Q: A phenylalanine on a loop of the target, a DUF2141 domain-containing protein from Winogradskyella, marks the site for this 74-residue minibinder. How does the binder sit there?

The target sequence is: MRTLSIILLSSLILLFSKENLTSNSQNATLEIRVTNIKKLKGNLMVAVFDAESKFLKDYSFAKRKKVSAKEHILVFEDLPQGTYAVSIFHDENSNNKLDSNFLGIPKEPYGFSNNPSTLFGPPSYEKAAFKIDEAIKTITVEL

The starting binder is: QESLLTRLFREYFFERLRGWQERLYRRMFEDAEAVIEALIEEAKRRNPGISEEELEELREELEAEVEVRRAGRQ

The predicted pose of the binder on its target:
């Protein structure tokens, strides 16, 4: 009785998961490989956005990581499958201040998912967006 | 209460990124040649191996962008 009931419940859970892949029923892991880190000091400030309306306004998830290498991997677990964007900046002086030139371009290193051009300003959400549609998604963001 | 992490992202990163494009385009209207030269120098800073051909293509793109913006909007 118990063994049969457990098997039936597992089958139902799998069926619901299959039918609701876009409904937050899946646990996905996002691995962000941050490369081209120029200085081994300060912190990486990583923000993840799960909606266009939040992009560069209010993060959905975030982490701060002390820099100790030329590359770091940051991991976000338990993300629903869906569409995301990532922004990163390197706070090199640990004063939590960003310097900018007279145009307002930040002098601290920064990057975005899909590594779009930023010469004309921050990217649109559309250019930074990527899908998480599998259990582990790996992206690379170049500073 | 807002966490320290949220404040850092909002005050020091997101707000500066949002103002960046507006300041860039405002200054492009005020003195397009100065902006183009500054963007060329920023491109060199980000890409030390950038070729002179690539820089010429970028300058042409920047000049075209200025013309579009001055014609009345984006």
């Amino acid at each position: 009785m118990r063994t049969l009931s457990i098997i039936l419940l597992s089958s139902l859970i799998l069926l619901f998961s299959k039918e609701n892949l876009t409904s937050n029923s899946q646990n996905a892991t996002l691995e962000i490989r941050v490369t081209n880190i120029k200085k081994l000091k300060g912190n990486l400030m990583v923000a993840v956005f799960d909606a266009e309306s939040k992009f560069l306004k209010d993060y959905s998830f975030a982490k701060r990581k002390k820099v100790s290498a030329k590359e770091h991997i940051l991991v976000f677990e338990d993300l629903p499958q869906g569409t995301y964007a990532v922004s990163i900046f390197h706070d090199e002086n640990s004063n939590n201040k960003l310097d900018s030139n007279f145009l307002g371009i930040p002098k601290e290193p920064y990057g975005f998912s899909n590594n779009p051009s930023t010469l004309f300003g921050p990217p649109s959400y559309e250019k930074a967006a990527f899908k998480i549609d599998e259990a582990i998604k790996t992206i690379t963001v170049e500073l | 209460q807002e966490s320290l992490l949220t404040r850092l992202f909002r005050e020091y990163f997101f707000e500066r990124l949002r103002g960046w494009q507006e300041r860039l385009y405002r200054r492009m209207f005020e003195d397009a040649e100065a902006v183009i030269e500054a963007l060329i120098e920023e491109a060199k800073r980000r890409n030390p191996g950038i070729s002179e051909e690539e820089l010429e293509e970028l300058r042409e793109e920047l000049e075209a962008e200025v013309e579009v913006r001055r014609a009345g909007r984006q």

A: All structures and binding effects here are computed, and none has been checked by experiment. The binder's first helix lies across target strands bearing Met45, Ala47 and Phe89 and reaches the loops around Leu103 and that phenylalanine, Phe120. Its second and third helices also touch these loops. This is the initial working design, against which edits are judged until something replaces it.

Q: What does Leu24Phe/Arg46Ser do?

A: Predicted affinity falls. Binder Leu24 rests against target Leu103 and Phe120, while Arg46 only grazes target Tyr110 and Thr118. The edited binder has no reliable placement, so crowding by the new ring is only a guess.

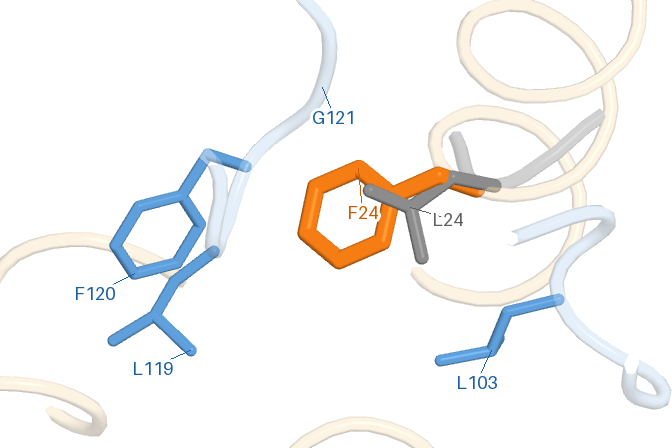
Leu24Phe near target Leu103 and Phe120, with the old side chain gray, the new one orange and target residues blue. In every panel, a dashed line is a polar contact in that particular model; the description keeps to bonds found in a majority of the models.

Q: And Leu5Val/Phe13Trp/Arg27Pro?

A: It is predicted to bind worse. Binder Leu5 touches target Ala62, Phe13 nestles against target Phe89, Leu98 and Tyr110, and Arg27 hydrogen-bonds to the backbone of target Phe102. Tryptophan may be too bulky, and proline tends to break helices, but there is no dependable complex to check either idea.

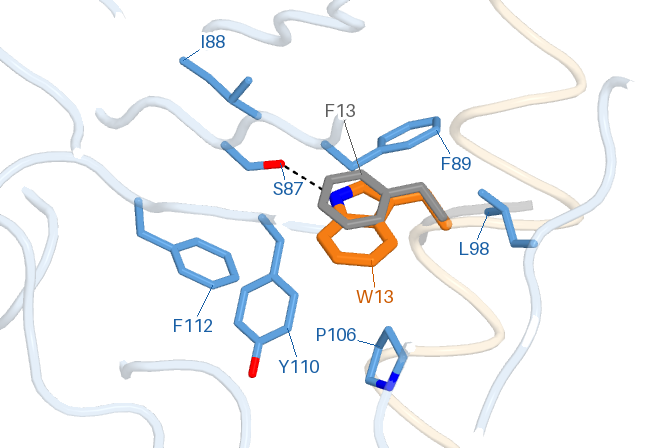
Phe13Trp beside target Phe89, Leu98 and Tyr110.

Q: How does Leu5Lys/Leu24Phe fare?

A: It is less likely to bind, by the model, and its position on the target is uncertain. Lysine brings charge to a nonpolar contact with target Ala62, not far from the positive target Arg64. The ring at binder position 24 is also a suspect.

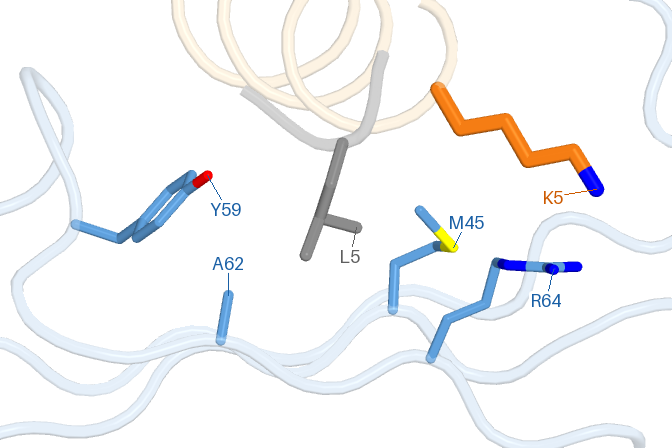
Leu5Lys near target Ala62 and Arg64.

Q: What about Tyr12Ala/Arg23Val?

A: Predicted affinity holds steady, so the working design stays. Binder Tyr12 lies against target Asn96 and Lys97, whereas alanine just brushes Asn96 and Leu98. Either residue at binder position 23 skims target Leu103 and Gly104. Neither original side chain seems essential.

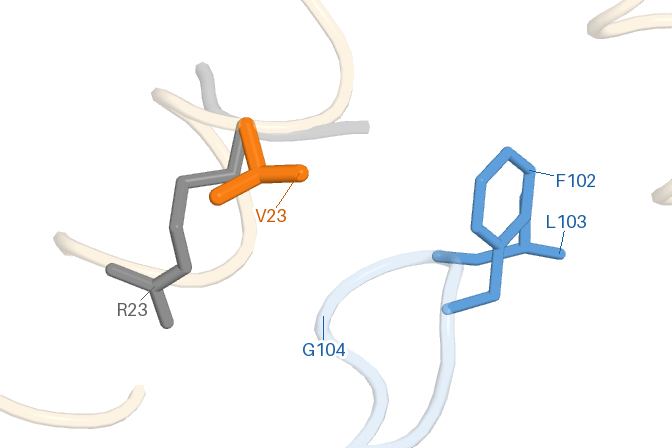
Arg23Val beside target Phe102, Leu103 and Gly104.

Q: What happens with Leu62Ile?

A: It is predicted to improve binding and becomes the working design. In the binder's third helix, Leu62 touches target Phe120, and isoleucine reaches target Leu119 as well. The two side chains are the same size, so the shifted branch probably fits this nonpolar loop better.

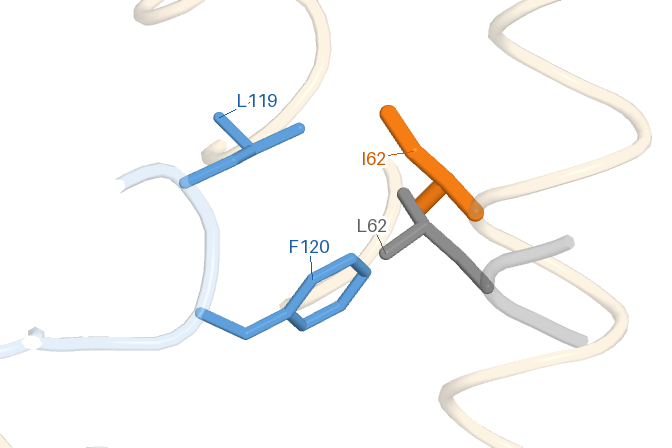
Leu62Ile against target Leu119 and Phe120.

Q: And Leu17Lys/Arg23Leu/Arg46Glu?

A: Predicted affinity falls sharply, and no trustworthy pose emerges. Binder Leu17 sits among target Leu56, Phe112 and Pro122, where burying a charge would probably be costly. In the working design, Arg23 touches target Gly104 and Arg46 hydrogen-bonds to target Tyr110 and Thr118, so those edits may contribute.

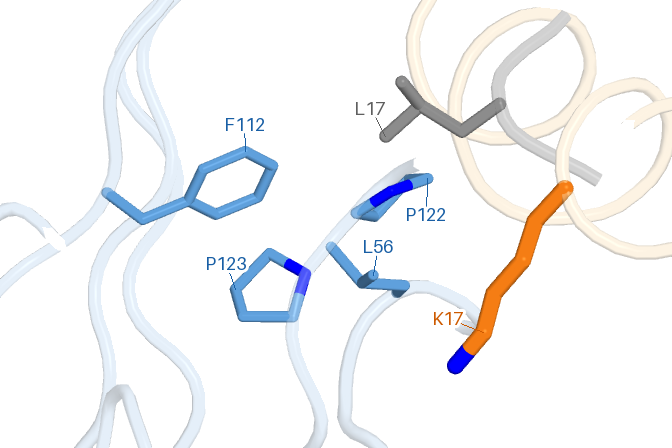
Leu17Lys among target Leu56, Phe112 and Pro122.

Q: What comes of Phe14Met/Trp20Leu/Arg46Trp?

A: By the model, it is far less likely to bind. Binder Trp20 spreads across target Gly104, Ile105, Pro106, Tyr110, Gly121 and Pro122, and Phe14 lies against target Ala47, Phe49 and Leu56. Smaller side chains plausibly leave gaps where these rings sit, and Arg46's hydrogen bonds go too. With the pose unresolved, the causes cannot be separated.

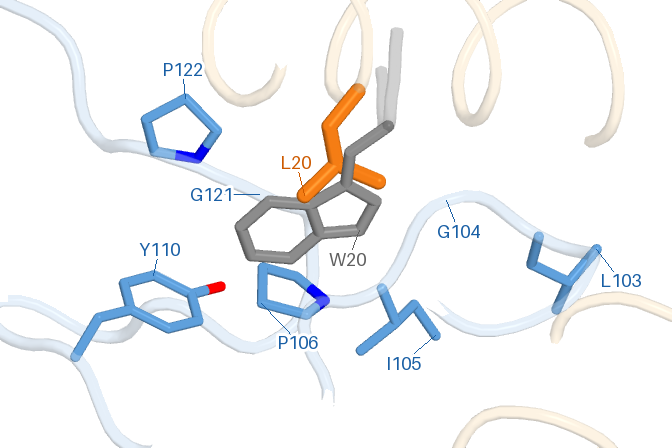
Trp20Leu beside target Ile105, Pro106, Tyr110 and Pro122.

Q: How about Val35Ile/Leu39Ser/Arg46Leu?

A: It is predicted to bind much worse, with no credible pose. All are in the binder's second helix, where Val35 meets target Leu103 and Leu39 covers target Leu119 and Phe120. Small, polar serine would cover that greasy pair poorly, and leucine cannot make Arg46's hydrogen bonds, though either explanation is an inference.

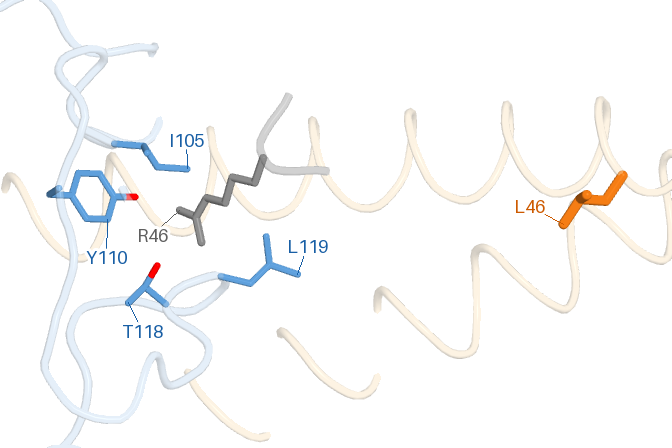
Arg46Leu, laid onto the earlier design's pose, near target Tyr110 and Thr118.

Q: What does Tyr12Trp/Arg46Asp do?

A: Predicted binding is about the same, and the edits are not kept. Binder Trp12 trades tyrosine's contact with target Asn96 for Met45, Phe89, Asp91 and Glu108, while Asp46 has no lasting contact. A gain may offset a loss. Alternatively, Arg46 is dispensable, and the earlier drops owe more to the accompanying edits.

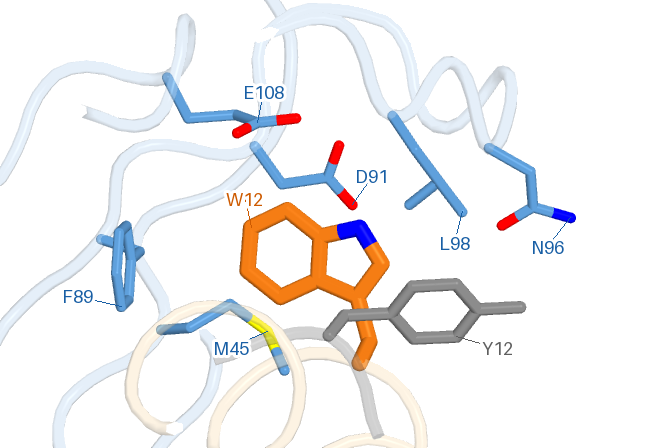
Tyr12Trp near target Met45, Phe89, Asp91 and Glu108.

Q: And Leu8Glu/Leu39Met?

A: The model sees little change in affinity, so the working design stands. Binder position 8 exchanges packing on target Met45 for a salt bridge with target Arg64. Met39 covers target Leu119 and Phe120 as leucine does, suggesting that this patch accepts different sizable nonpolar side chains.

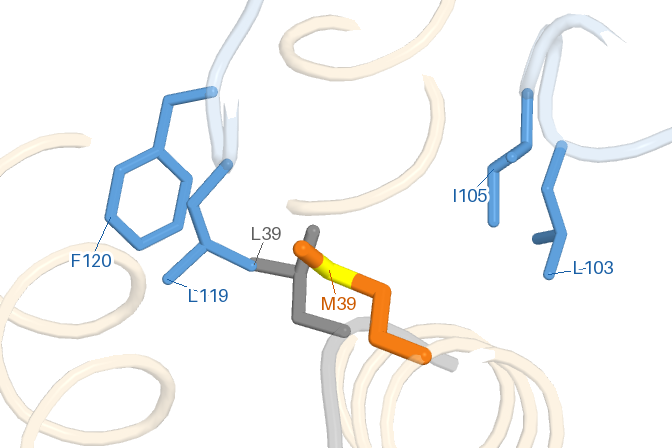
Leu39Met against target Leu119 and Phe120.

Q: What about Leu24Tyr?

A: This edit is predicted to impair binding. Tyrosine still touches target Leu103 and Phe120, but binder Met28 loses its contact with Phe120, and new contacts appear elsewhere. The ring may be too large to fit without shifting its neighbors, which would also agree with both Leu24Phe designs.

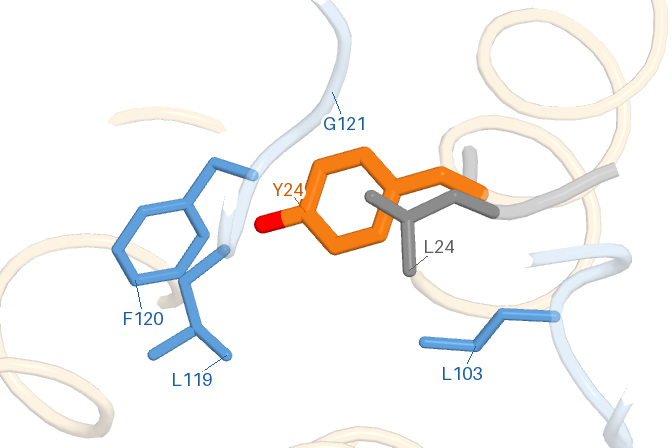
Leu24Tyr beside target Leu103 and Phe120.

Q: How does Trp20Asn/Gln21Val/Arg27Trp fare?

A: Predicted affinity drops steeply, and the binder has no well-defined placement. Small, polar asparagine is unlikely to replace Trp20's broad contact with the target's glycines and prolines. However, the edits also disturb binder Gln21, which touches target Pro122, and Arg27, which hydrogen-bonds to the backbone of target Phe102.

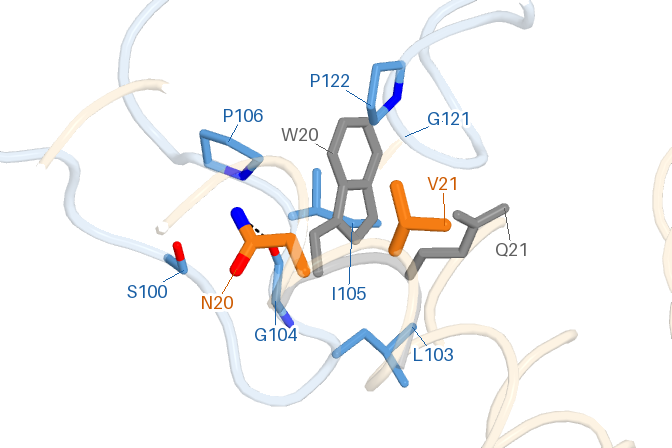
Trp20Asn/Gln21Val near target Ile105, Pro106 and Pro122.

Q: What happens with Thr6Ser/Phe14Tyr?

A: Predicted affinity rises, and both edits enter the working design. Binder Tyr14 gives up target Ala47, stays against Phe49, Leu56 and Lys57, and adds a hydrogen bond to target Ser87. Ser6 keeps threonine's packing and backbone hydrogen bond with target Tyr59 but loses the side-chain bond. Tyrosine's hydroxyl is a plausible source of the gain, though neither edit appears alone.

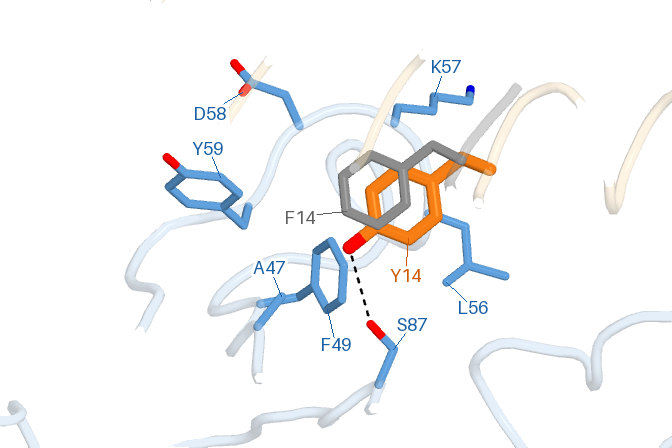
Phe14Tyr among target Phe49, Leu56, Lys57 and Ser87.

Q: And Phe13Tyr/Leu39Ile/Glu42Ala?

A: It is predicted to bind better and takes over as the working design. Binder Tyr13 keeps target Phe89 but shifts from Ile88 and Tyr110 toward Met45, Asn96, Lys97 and Leu98, hydrogen-bonding to the Lys97 backbone. Ile39 still covers target Leu119 and Phe120, and Ala42 removes a charge that lay against target Ile105 and Leu119. Any of these could help.

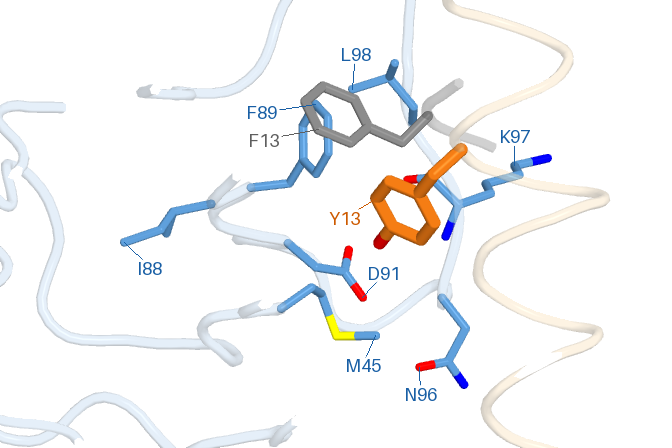
Phe13Tyr near target Met45, Phe89, Lys97 and Leu98.

Q: What does Arg27Lys/Ala34Val do?

A: By the model, it is more likely to bind, and both edits are carried forward. Binder Lys27 leans on target Leu103 just as arginine does. Val34 reaches target Phe102, which alanine does not steadily touch. That added nonpolar contact may explain the gain, although the lysine could share the credit.

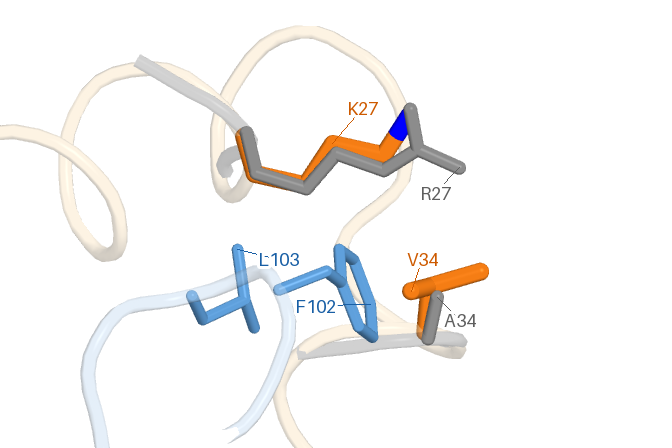
Arg27Lys/Ala34Val beside target Phe102 and Leu103.

Q: How about Leu4Arg/Leu8Ile/Glu53Arg?

A: Predicted affinity is essentially unchanged, and the edits are dropped. Binder positions 4 and 53 make no persistent target contact before or after, and Ile8 touches target Asn96 as leucine does.

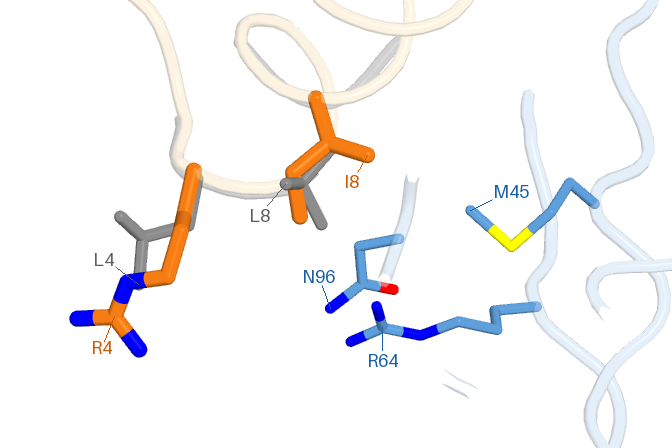
Leu8Ile/Leu4Arg near target Met45, Arg64 and Asn96.

Q: And Leu17Val/Arg23Thr?

A: It is predicted to bind worse. Binder Val17 keeps target Leu56 and Phe89 but trades Leu98 for Pro122, and binder Arg16 loses its packing on target Lys97. Thr23 touches target Leu103 as arginine does. Since position 23 tolerates valine in an earlier design, a looser fit at 17 seems the likelier cause.

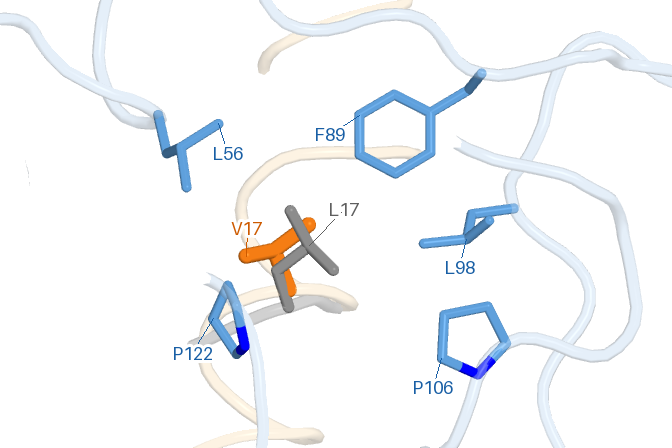
Leu17Val among target Leu56, Phe89, Leu98 and Pro122.

Q: Which design is best overall?

A: The working design, which carries Thr6Ser/Phe13Tyr/Phe14Tyr/Arg27Lys/Ala34Val/Leu39Ile/Glu42Ala/Leu62Ile. It is predicted to bind far better than the start, with a confidently modeled interface.

Its sequence is: QESLLSRLFREYYYERLRGWQERLYRKMFEDAEVVIEAIIEAAKRRNPGISEEELEELREEIEAEVEVRRAGRQ

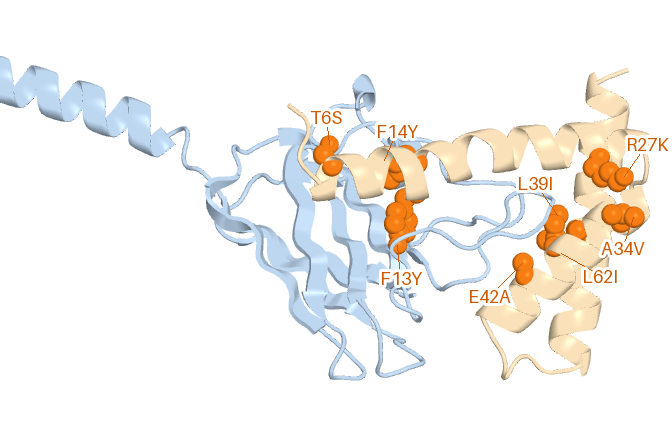
The whole final complex, with the target pale blue, the binder pale orange and side chains that differ from the start as orange spheres.

Q: So what does this target want from a binder?

A: The predictions favor rings along the first helix. Binder Phe9 covers target Met45, Ala47 and Tyr59, and Trp20 spans the loops around target Pro106 and Pro122. Tyrosines at binder positions 13 and 14 pack while hydrogen-bonding to the target's Lys97 backbone and Ser87.

Elsewhere they favor medium-sized nonpolar side chains: leucine at binder positions 17 and 24, valine at 34 against target Phe102, and isoleucine at 39 by target Leu119 and Phe120. Isoleucine at 62 is the only predicted gain traced to a single edit, though its contacts do not persist in the final model. Binder positions 8, 12 and 23 look more forgiving.

The clearest thing to avoid is an aromatic ring at 24. The predictions also discourage shrinking Trp20, shortening or charging Leu17, putting a small polar residue at 39 and placing proline in the first helix, although each of those warnings rests on designs with several edits.